# An antibody Fv against a Streptomyces Hsp90 ATPase activator homologue

The target was the Activator of Hsp90 ATPase homologue 1/2-like C-terminal domain-containing protein from Streptomyces.

Target sequence: MTDSLPQQPVQGALGRAADGRWSLSLDRELDHPVEEVWAAITEAGQIPRWAPFVPDRDLDAPGPVELPESPGQEQAPRGEVRTVQPPRLLVFTWDEDELRFELTPTGGGTLLRFVHTFADRPQAPGYAAGWHLCLAALTGVLAGLDLPRAVGEEARAHGWEPLHAEYTGLFGEG

Starting Fv, numbered sequentially along each chain: VH: EVQLVESGGGLVQPGGSLRLSCAASGYRKFMYNLNWVRQAPGKGLEWMGWIMRYFGSTIYADSVKGRFTFSLDTSKSTAYLQMNSLRAEDTAVYYCARFNTDEEDRYWGQGTLVTVSS VL: DIQMTQSPSSLSASVGDRVTITCKASQNVGNFLAWYQQKPGKAPKALIYSASNRESGVPYRFSGSGSGTDFTLTISSLQPEDFATYYCQQAVTPPFTFGQGTKVEIK

The two are predicted to dock like this:
Amino acid sequence: MTDSLPQQPVQGALGRAADGRWSLSLDRELDHPVEEVWAAITEAGQIPRWAPFVPDRDLDAPGPVELPESPGQEQAPRGEVRTVQPPRLLVFTWDEDELRFELTPTGGGTLLRFVHTFADRPQAPGYAAGWHLCLAALTGVLAGLDLPRAVGEEARAHGWEPLHAEYTGLFGEG
Amino acid sequence: EVQLVESGGGLVQPGGSLRLSCAASGYRKFMYNLNWVRQAPGKGLEWMGWIMRYFGSTIYADSVKGRFTFSLDTSKSTAYLQMNSLRAEDTAVYYCARFNTDEEDRYWGQGTLVTVSS
Amino acid sequence: DIQMTQSPSSLSASVGDRVTITCKASQNVGNFLAWYQQKPGKAPKALIYSASNRESGVPYRFSGSGSGTDFTLTISSLQPEDFATYYCQQAVTPPFTFGQGTKVEIK
């Protein structure tokens, strides 16, 4: 292992959504203009470099989308792009879950607010660890780095298990 | 119908290797919230690890870390347990199961017996 | 790691008896506690999730209660098919540990 993802602090929040599900939020300050960040999170050619899925189209219009974890996956996760407000708000589903990306211009870049809404509370620290690594990879993609995806064995190589323990502590058991 | 089927158990010598399979049908997300649990003869249940939903990441119990590896073939809806450096104390029925959820979505396979002896 | 301690380790009871099994966690697990039934030679069968919610198809004589560290499984009127070993398990954080089991035997 010769390359590493940019280091990021362990920060985030776990709350309840209005429908009784859990919501995990992670914030990221990015040193890039809003339009660059928007392209990285909506273009099917860029998303696989940082996210745990390979969309079958750009996420630039409402409607159905396939979200395989790898090319050619049978019975791939499906999604529905629900909200597209360039360059500020993207909301789409990932099977039963919802992913929300909010972009706010800042003085030198972009504030990204990421929210994952899901049913299974025990999954929360693992989701936080996974998205932590994915958002670190997004920072690398924006900086022009060619990093491996932060899923599966690569996530372990980039420290998913210690992050899981840290997020478990951050969210508590009760 | 959701179904989990383990296979690949058998007799193996100490120090040997064996690969178990867990084939899932009827419910795709089963692949990412899948636990391996074993039960030695006459003993209780021992959690060995799990595969995390969406990211395919794994956590291993200390008793098997470094010797056992979980993996997936998503094209076949099958999870694998690769067991290396087997010891007599690894003799057990091995189950794959879904249970770490607050949903009504818990399933166990029938189990497959692994016997480690000379 | 969260230790799960069941009491008793075994008990003898007659058909019709009320049976109570307790499970104590070494740390607060909220309500993320499950109960399983296992008969000899068979895989475990889920009975209760989230401390008190009955799985589909589980008879109403099975009930779960408790939160935090102290949990109880109750069988209100024991039936012949209920002679088995019962396990609790916490599902809040890995390792998702099981109790040592409680064997319920015919008296």

Every structure and binding effect described here was computed, not measured.

## The heavy-chain loops and the interface rim

The first variant, heavy-chain R28Y/F55E, was predicted to bind far worse than the starting parent sequence. Arg28 had formed a salt bridge with target Asp95 and a hydrogen bond to the Gln75 backbone. Phe55 had lain against target Pro52, Tyr127, Gly130, Trp131 and Cys134. The variant could not be placed reliably on the target, so its contacts were unknown. Putting a carboxylate into that largely nonpolar pocket was probably costly, although the lost arginine may also have mattered.

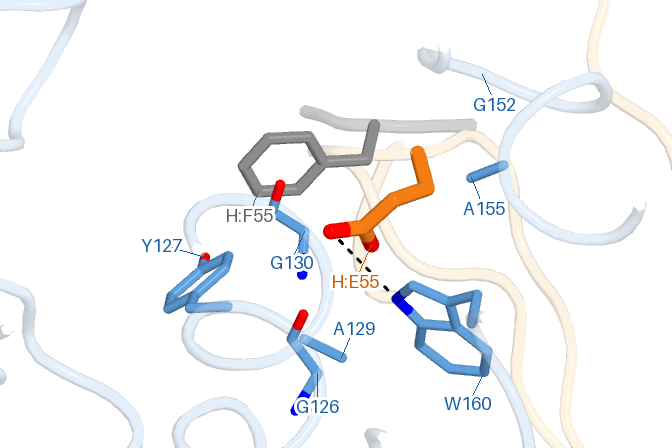
Heavy-chain F55E near target Tyr127, Gly130 and Trp160, with the old side chain gray, the new one orange and target residues blue. The close-ups each come from a single predicted structure, whose polar contacts are dashed; the text goes by what most predictions agree on, which may be fewer bonds.

Heavy-chain Y54K/G56D/N100T with light-chain V92W was predicted to stabilize binding, and became the parent sequence. Lys54 kept the tyrosine's contacts with target Trp94 and Tyr127 and added a salt bridge to Asp97. Lysine suits such a site because its hydrocarbon stem can lie along rings while its tip reaches an acid. Asp56 settled against target Gly152, and Thr100 exchanged a backbone hydrogen bond to Gln123 for contact with Asp120. Where the light-chain valine had only grazed target Glu173, the larger Trp92 reached Arg121 and Gly174 and hydrogen-bonded to the Gly172 backbone. No single replacement could be given the credit.

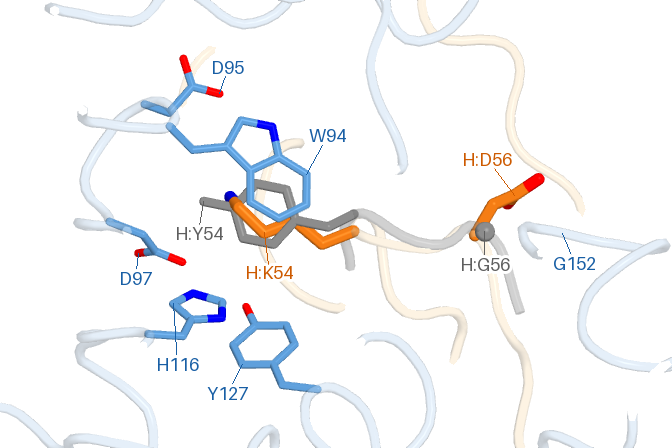
Heavy-chain Y54K/G56D with target Trp94, Asp97, Tyr127 and Gly152.

The predicted effect of heavy-chain Y27R/Y32W on binding was neutral, and the parent sequence was kept. Position 27 had no lasting target contact as either residue. Tyr32 had only brushed target Gln123, and tryptophan found no stable partner, so there was apparently little to lose at this stage.

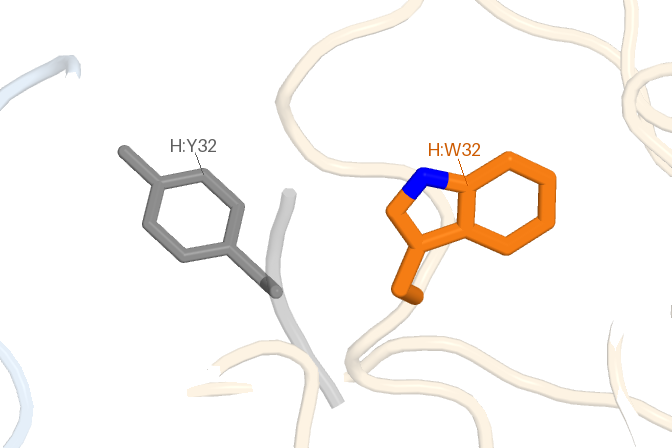
Heavy-chain Y32W, with the old binder laid onto the new pose and no target residue close enough to draw.

## Around target Trp160 and Asp120

Compared with the parent sequence, heavy-chain I59F/F99S was predicted to bind worse and was set aside. Ile59 had rested on target Trp160 and His164, but phenylalanine held neither, suggesting that a rigid ring fitted this helical surface less well than a branched aliphatic group. Position 99 stayed at the fringe of target Asp120. Elsewhere, heavy-chain Lys54 switched its salt bridge from target Asp97 to Asp95, and Lys65 lost its pairing with Glu161.

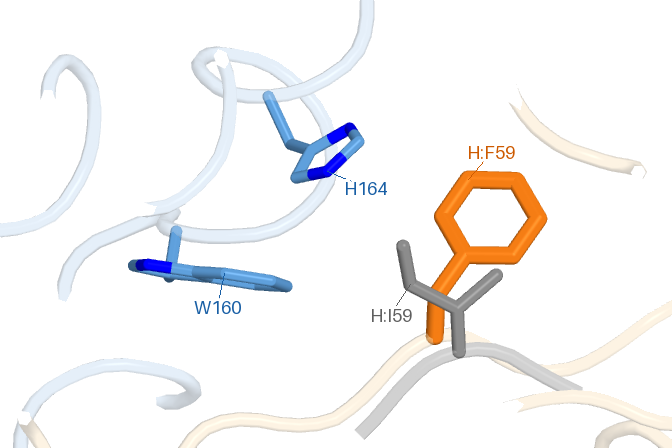
Heavy-chain I59F beside target Trp160 and His164.

Heavy-chain T58R/D102Y proved stabilizing in the prediction, and both replacements were carried forward. Position 58 made only glancing contacts before and after. Asp102 had hydrogen-bonded to target Trp22, whereas Tyr102 lay against Ala119 and Asp120. Exchanging an acid for a broad neutral ring near a target carboxylate plausibly helped, though the two replacements were not tested apart.

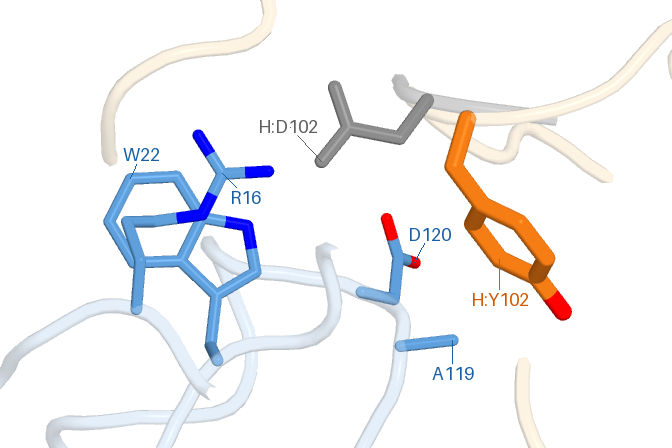
Heavy-chain D102Y with target Trp22, Ala119 and Asp120.

## The second heavy-chain loop

The computed effect of heavy-chain R53S/I59A on binding was strongly negative, and the parent sequence stood. Arg53 had formed a salt bridge with target Glu69, leaned on Pro77, and hydrogen-bonded to Gln73 and the Gln75 backbone. A long side chain ending in a guanidinium can serve several such partners at once, and serine reached none. Ala59 likewise lost target Trp160 and His164. Both a larger and a smaller residue had now failed to reproduce the isoleucine's fit.

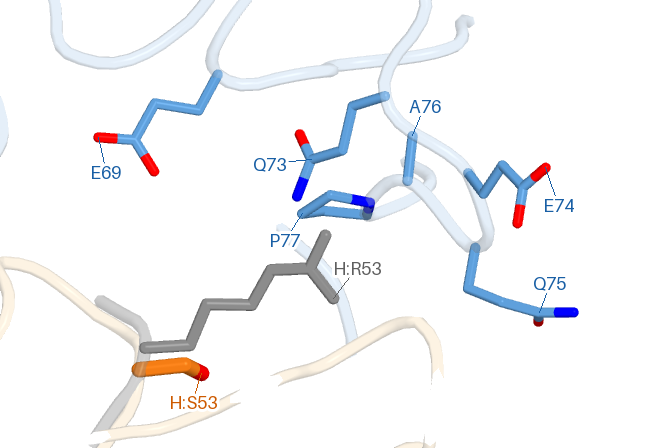
Heavy-chain R53S with target Glu69, Gln73, Gln75 and Pro77.

Heavy-chain M52N/S57M was predicted to bind better than the parent sequence and replaced it. Met52 had simply rested against target Gln123, whereas the amide of Asn52 could hydrogen-bond to both Gln123 and Tyr127. Met57 extended the serine's contact with target Trp160 to Gly126 and Tyr127. The pair seemed complementary, with a polar group facing hydrogen-bonding partners and a flexible nonpolar chain covering the helix surface. Heavy-chain Tyr32 also gained a backbone hydrogen bond to target Gln123.

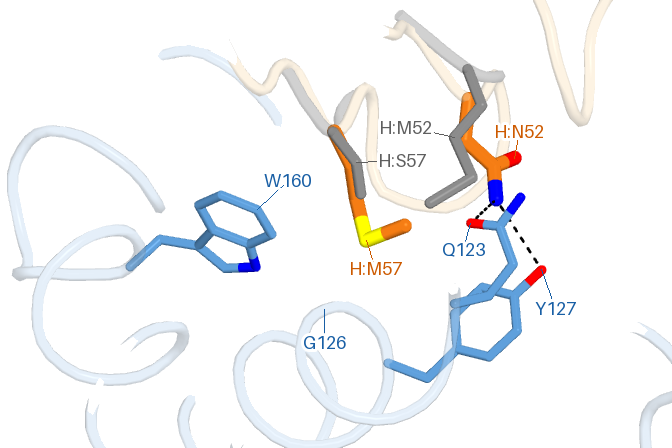
Heavy-chain M52N/S57M with target Gln123, Gly126, Tyr127 and Trp160.

Heavy-chain K54L/F55L/Y102R with light-chain F96M was modelled as strongly destabilizing for binding and was discarded. Leu54 kept target Trp94 but lost Tyr127 and the Asp97 salt bridge. Leu55 occupied most of the phenylalanine's pocket without reaching Cys134. Arg102 only skimmed target Ala119 and formed no salt bridge with Asp120, while light-chain Met96 preserved the contact with Pro122. The heavy-chain losses probably added up, but their shares could not be separated.

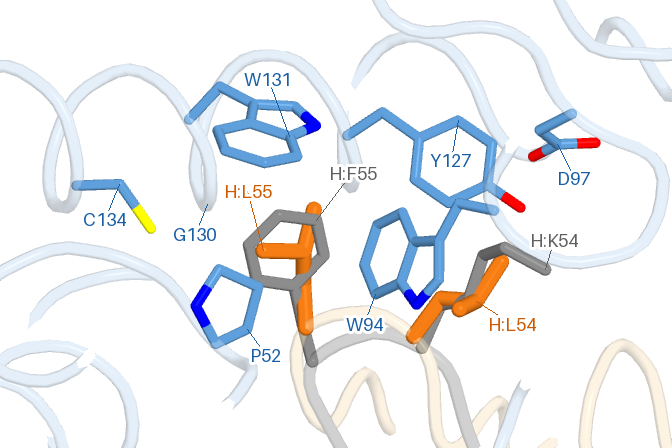
Heavy-chain K54L/F55L with target Trp94, Asp97, Tyr127, Trp131 and Cys134.

## The acidic patch and the light-chain edge

The predicted effect of heavy-chain K29L/Y32F on binding was negative, so neither replacement was kept. Lys29 had lain against target Glu96, which leucine did not hold. Tyr32 by now contacted and hydrogen-bonded to target Asp95, alongside its backbone bond to Gln123. Phe32, lacking the hydroxyl, lost these interactions and only grazed Glu96. The acidic patch appeared to prefer side chains able to donate hydrogen bonds.

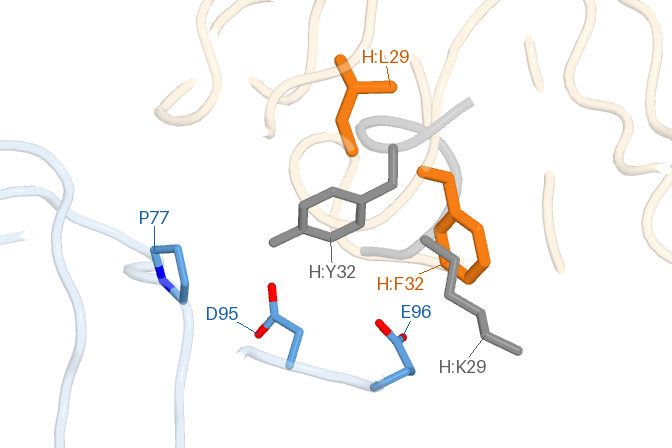
Heavy-chain K29L/Y32F near target Pro77, Asp95 and Glu96.

Against the same parent sequence, heavy-chain N52L with light-chain W92F was predicted to bind far worse and was dropped. Leu52 touched target Gln123, Gly126 and Tyr127 but could not make the asparagine's hydrogen bonds. Light-chain Phe92 retained target Arg121 while losing Glu173 and Gly174. Leucine resembles asparagine in shape and phenylalanine remains aromatic, yet polarity at one site and ring size at the other may both have counted.

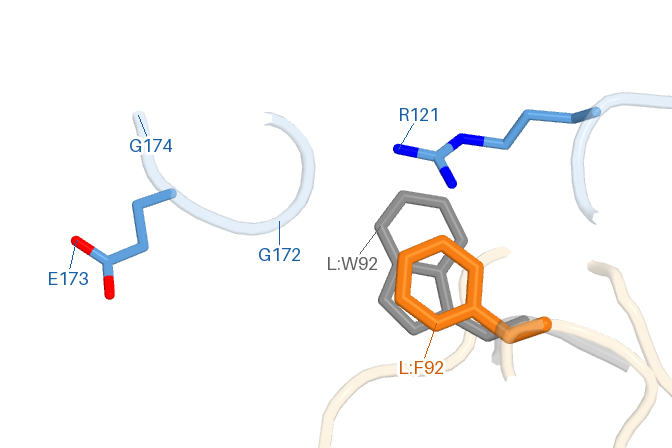
Light-chain W92F with target Arg121, Glu173 and Gly174.

Heavy-chain K29Y/N33R/R53N with light-chain W92Q was strongly destabilizing in the computed ranking, leaving the parent sequence in place. Tyr29 moved from target Glu96 to Ala76 and Pro77, and Arg33 turned a hydrogen bond with Asp120 into a salt bridge. However, Asn53 made only marginal contact with target Glu69, losing the arginine's network, and light-chain Gln92 gave up the tryptophan's packing. Those losses probably outweighed the new contacts, consistent with the earlier variants that shortened either side chain.

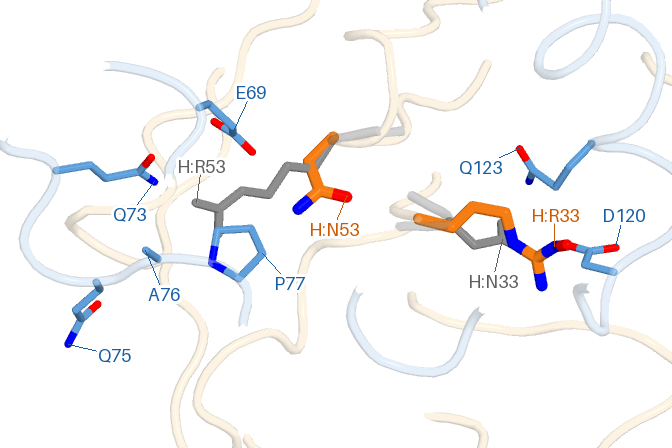
Heavy-chain N33R/R53N with target Glu69, Gln73, Asp120 and Gln123.

## The first loops of both chains

The effect of heavy-chain R28T/Y32R on predicted binding was negative, and the variant was not adopted. Arg32 formed salt bridges with target Asp95 and Glu96 in place of the tyrosine's hydrogen bonds. Thr28, however, lost the arginine's salt bridge to Asp95 and its hydrogen bond to the Ala76 backbone. Removing a like-charge approach to target Arg78 was evidently not enough to compensate.

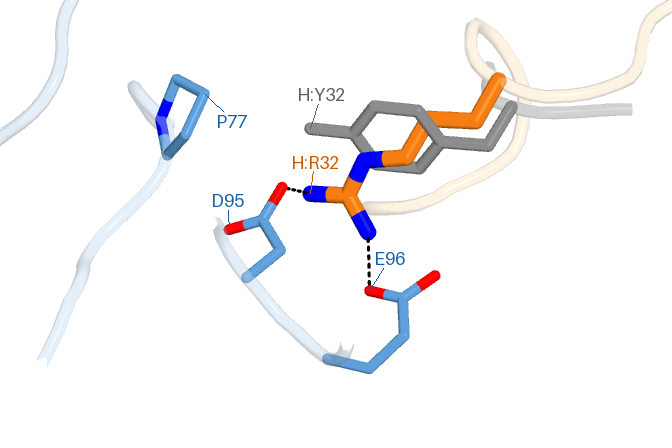
Heavy-chain Y32R near target Pro77, Asp95 and Glu96.

Heavy-chain Y32R with light-chain F96L was predicted to be about equivalent to the parent sequence, which was retained. Arg32 again paired with target Asp95 and Glu96, and light-chain Leu96 contacted Pro122 as phenylalanine had. The new salt bridges may merely have balanced the lost hydrogen bonds. This pointed to R28T as the likelier liability in the preceding variant, although the differing light chains left some doubt.

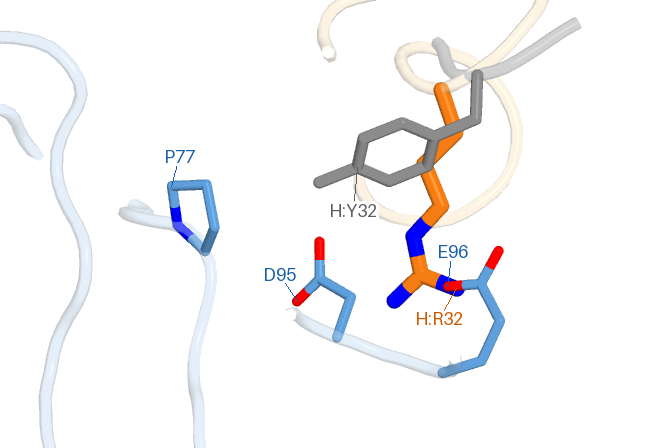
Heavy-chain Y32R with target Asp95 and Glu96, and Pro77 nearby.

Heavy-chain N33M with light-chain G30P was predicted to destabilize binding severely and was rejected. Met33 exchanged the hydrogen bond to target Asp120 for contacts with Pro122 and Gln123. The Fv shifted on the target, and heavy-chain Arg28 lost its bonds to Ala76 and Asp95. Light-chain position 30 had no persistent target contact as either residue, so the contacts could not reveal whether proline's restricted backbone contributed.

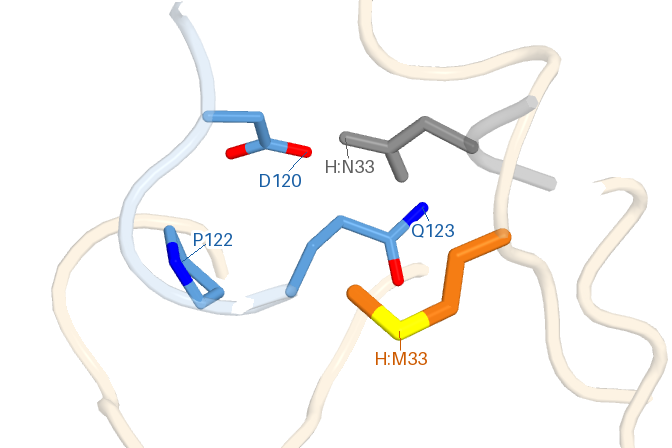
Heavy-chain N33M with target Asp120, Pro122 and Gln123.

## What the target favored

The best design combined heavy-chain M52N/Y54K/G56D/S57M/T58R/N100T/D102Y with light-chain V92W. It was predicted to bind far better than the starting Fv, with a confidently modelled interface.

Final sequence: VH: EVQLVESGGGLVQPGGSLRLSCAASGYRKFMYNLNWVRQAPGKGLEWMGWINRKFDMRIYADSVKGRFTFSLDTSKSTAYLQMNSLRAEDTAVYYCARFTTYEEDRYWGQGTLVTVSS VL: DIQMTQSPSSLSASVGDRVTITCKASQNVGNFLAWYQQKPGKAPKALIYSASNRESGVPYRFSGSGSGTDFTLTISSLQPEDFATYYCQQAWTPPFTFGQGTKVEIK

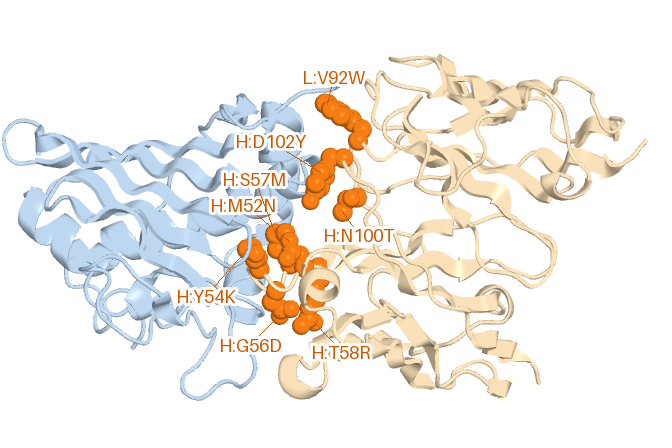
The final complex, with the target pale blue, the binder pale orange and side chains that differ from the start as orange spheres.

The predictions favored an interface centered on the second heavy-chain loop, with these preferences inferred from replacements made in groups. Aromatic Phe55 filled the pocket around target Tyr127 and Trp131, while nonpolar Met57 and branched Ile59 covered Trp160. Asn52 supplied hydrogen bonds to target Gln123 and Tyr127. Long, positive side chains at heavy-chain positions 28, 53 and 54 met target Asp95, Glu69 and Asp97, respectively, and Asp56 paired with target Arg156.

Around this center, the predictions favored a hydrogen-bond donor, tyrosine or arginine, at heavy-chain position 32, and polar Asn33 and aromatic Tyr102 beside target Asp120. The light chain contributed the large ring of Trp92 against target Arg121 and the C-terminus, while its position 96 tolerated leucine.

The predictions disfavored placing an acid in the Phe55 pocket, shortening heavy-chain Arg28, Arg53 or light-chain Trp92, resizing heavy-chain Ile59, and trading hydrogen bonds at heavy-chain positions 33 and 52 for nonpolar contact alone.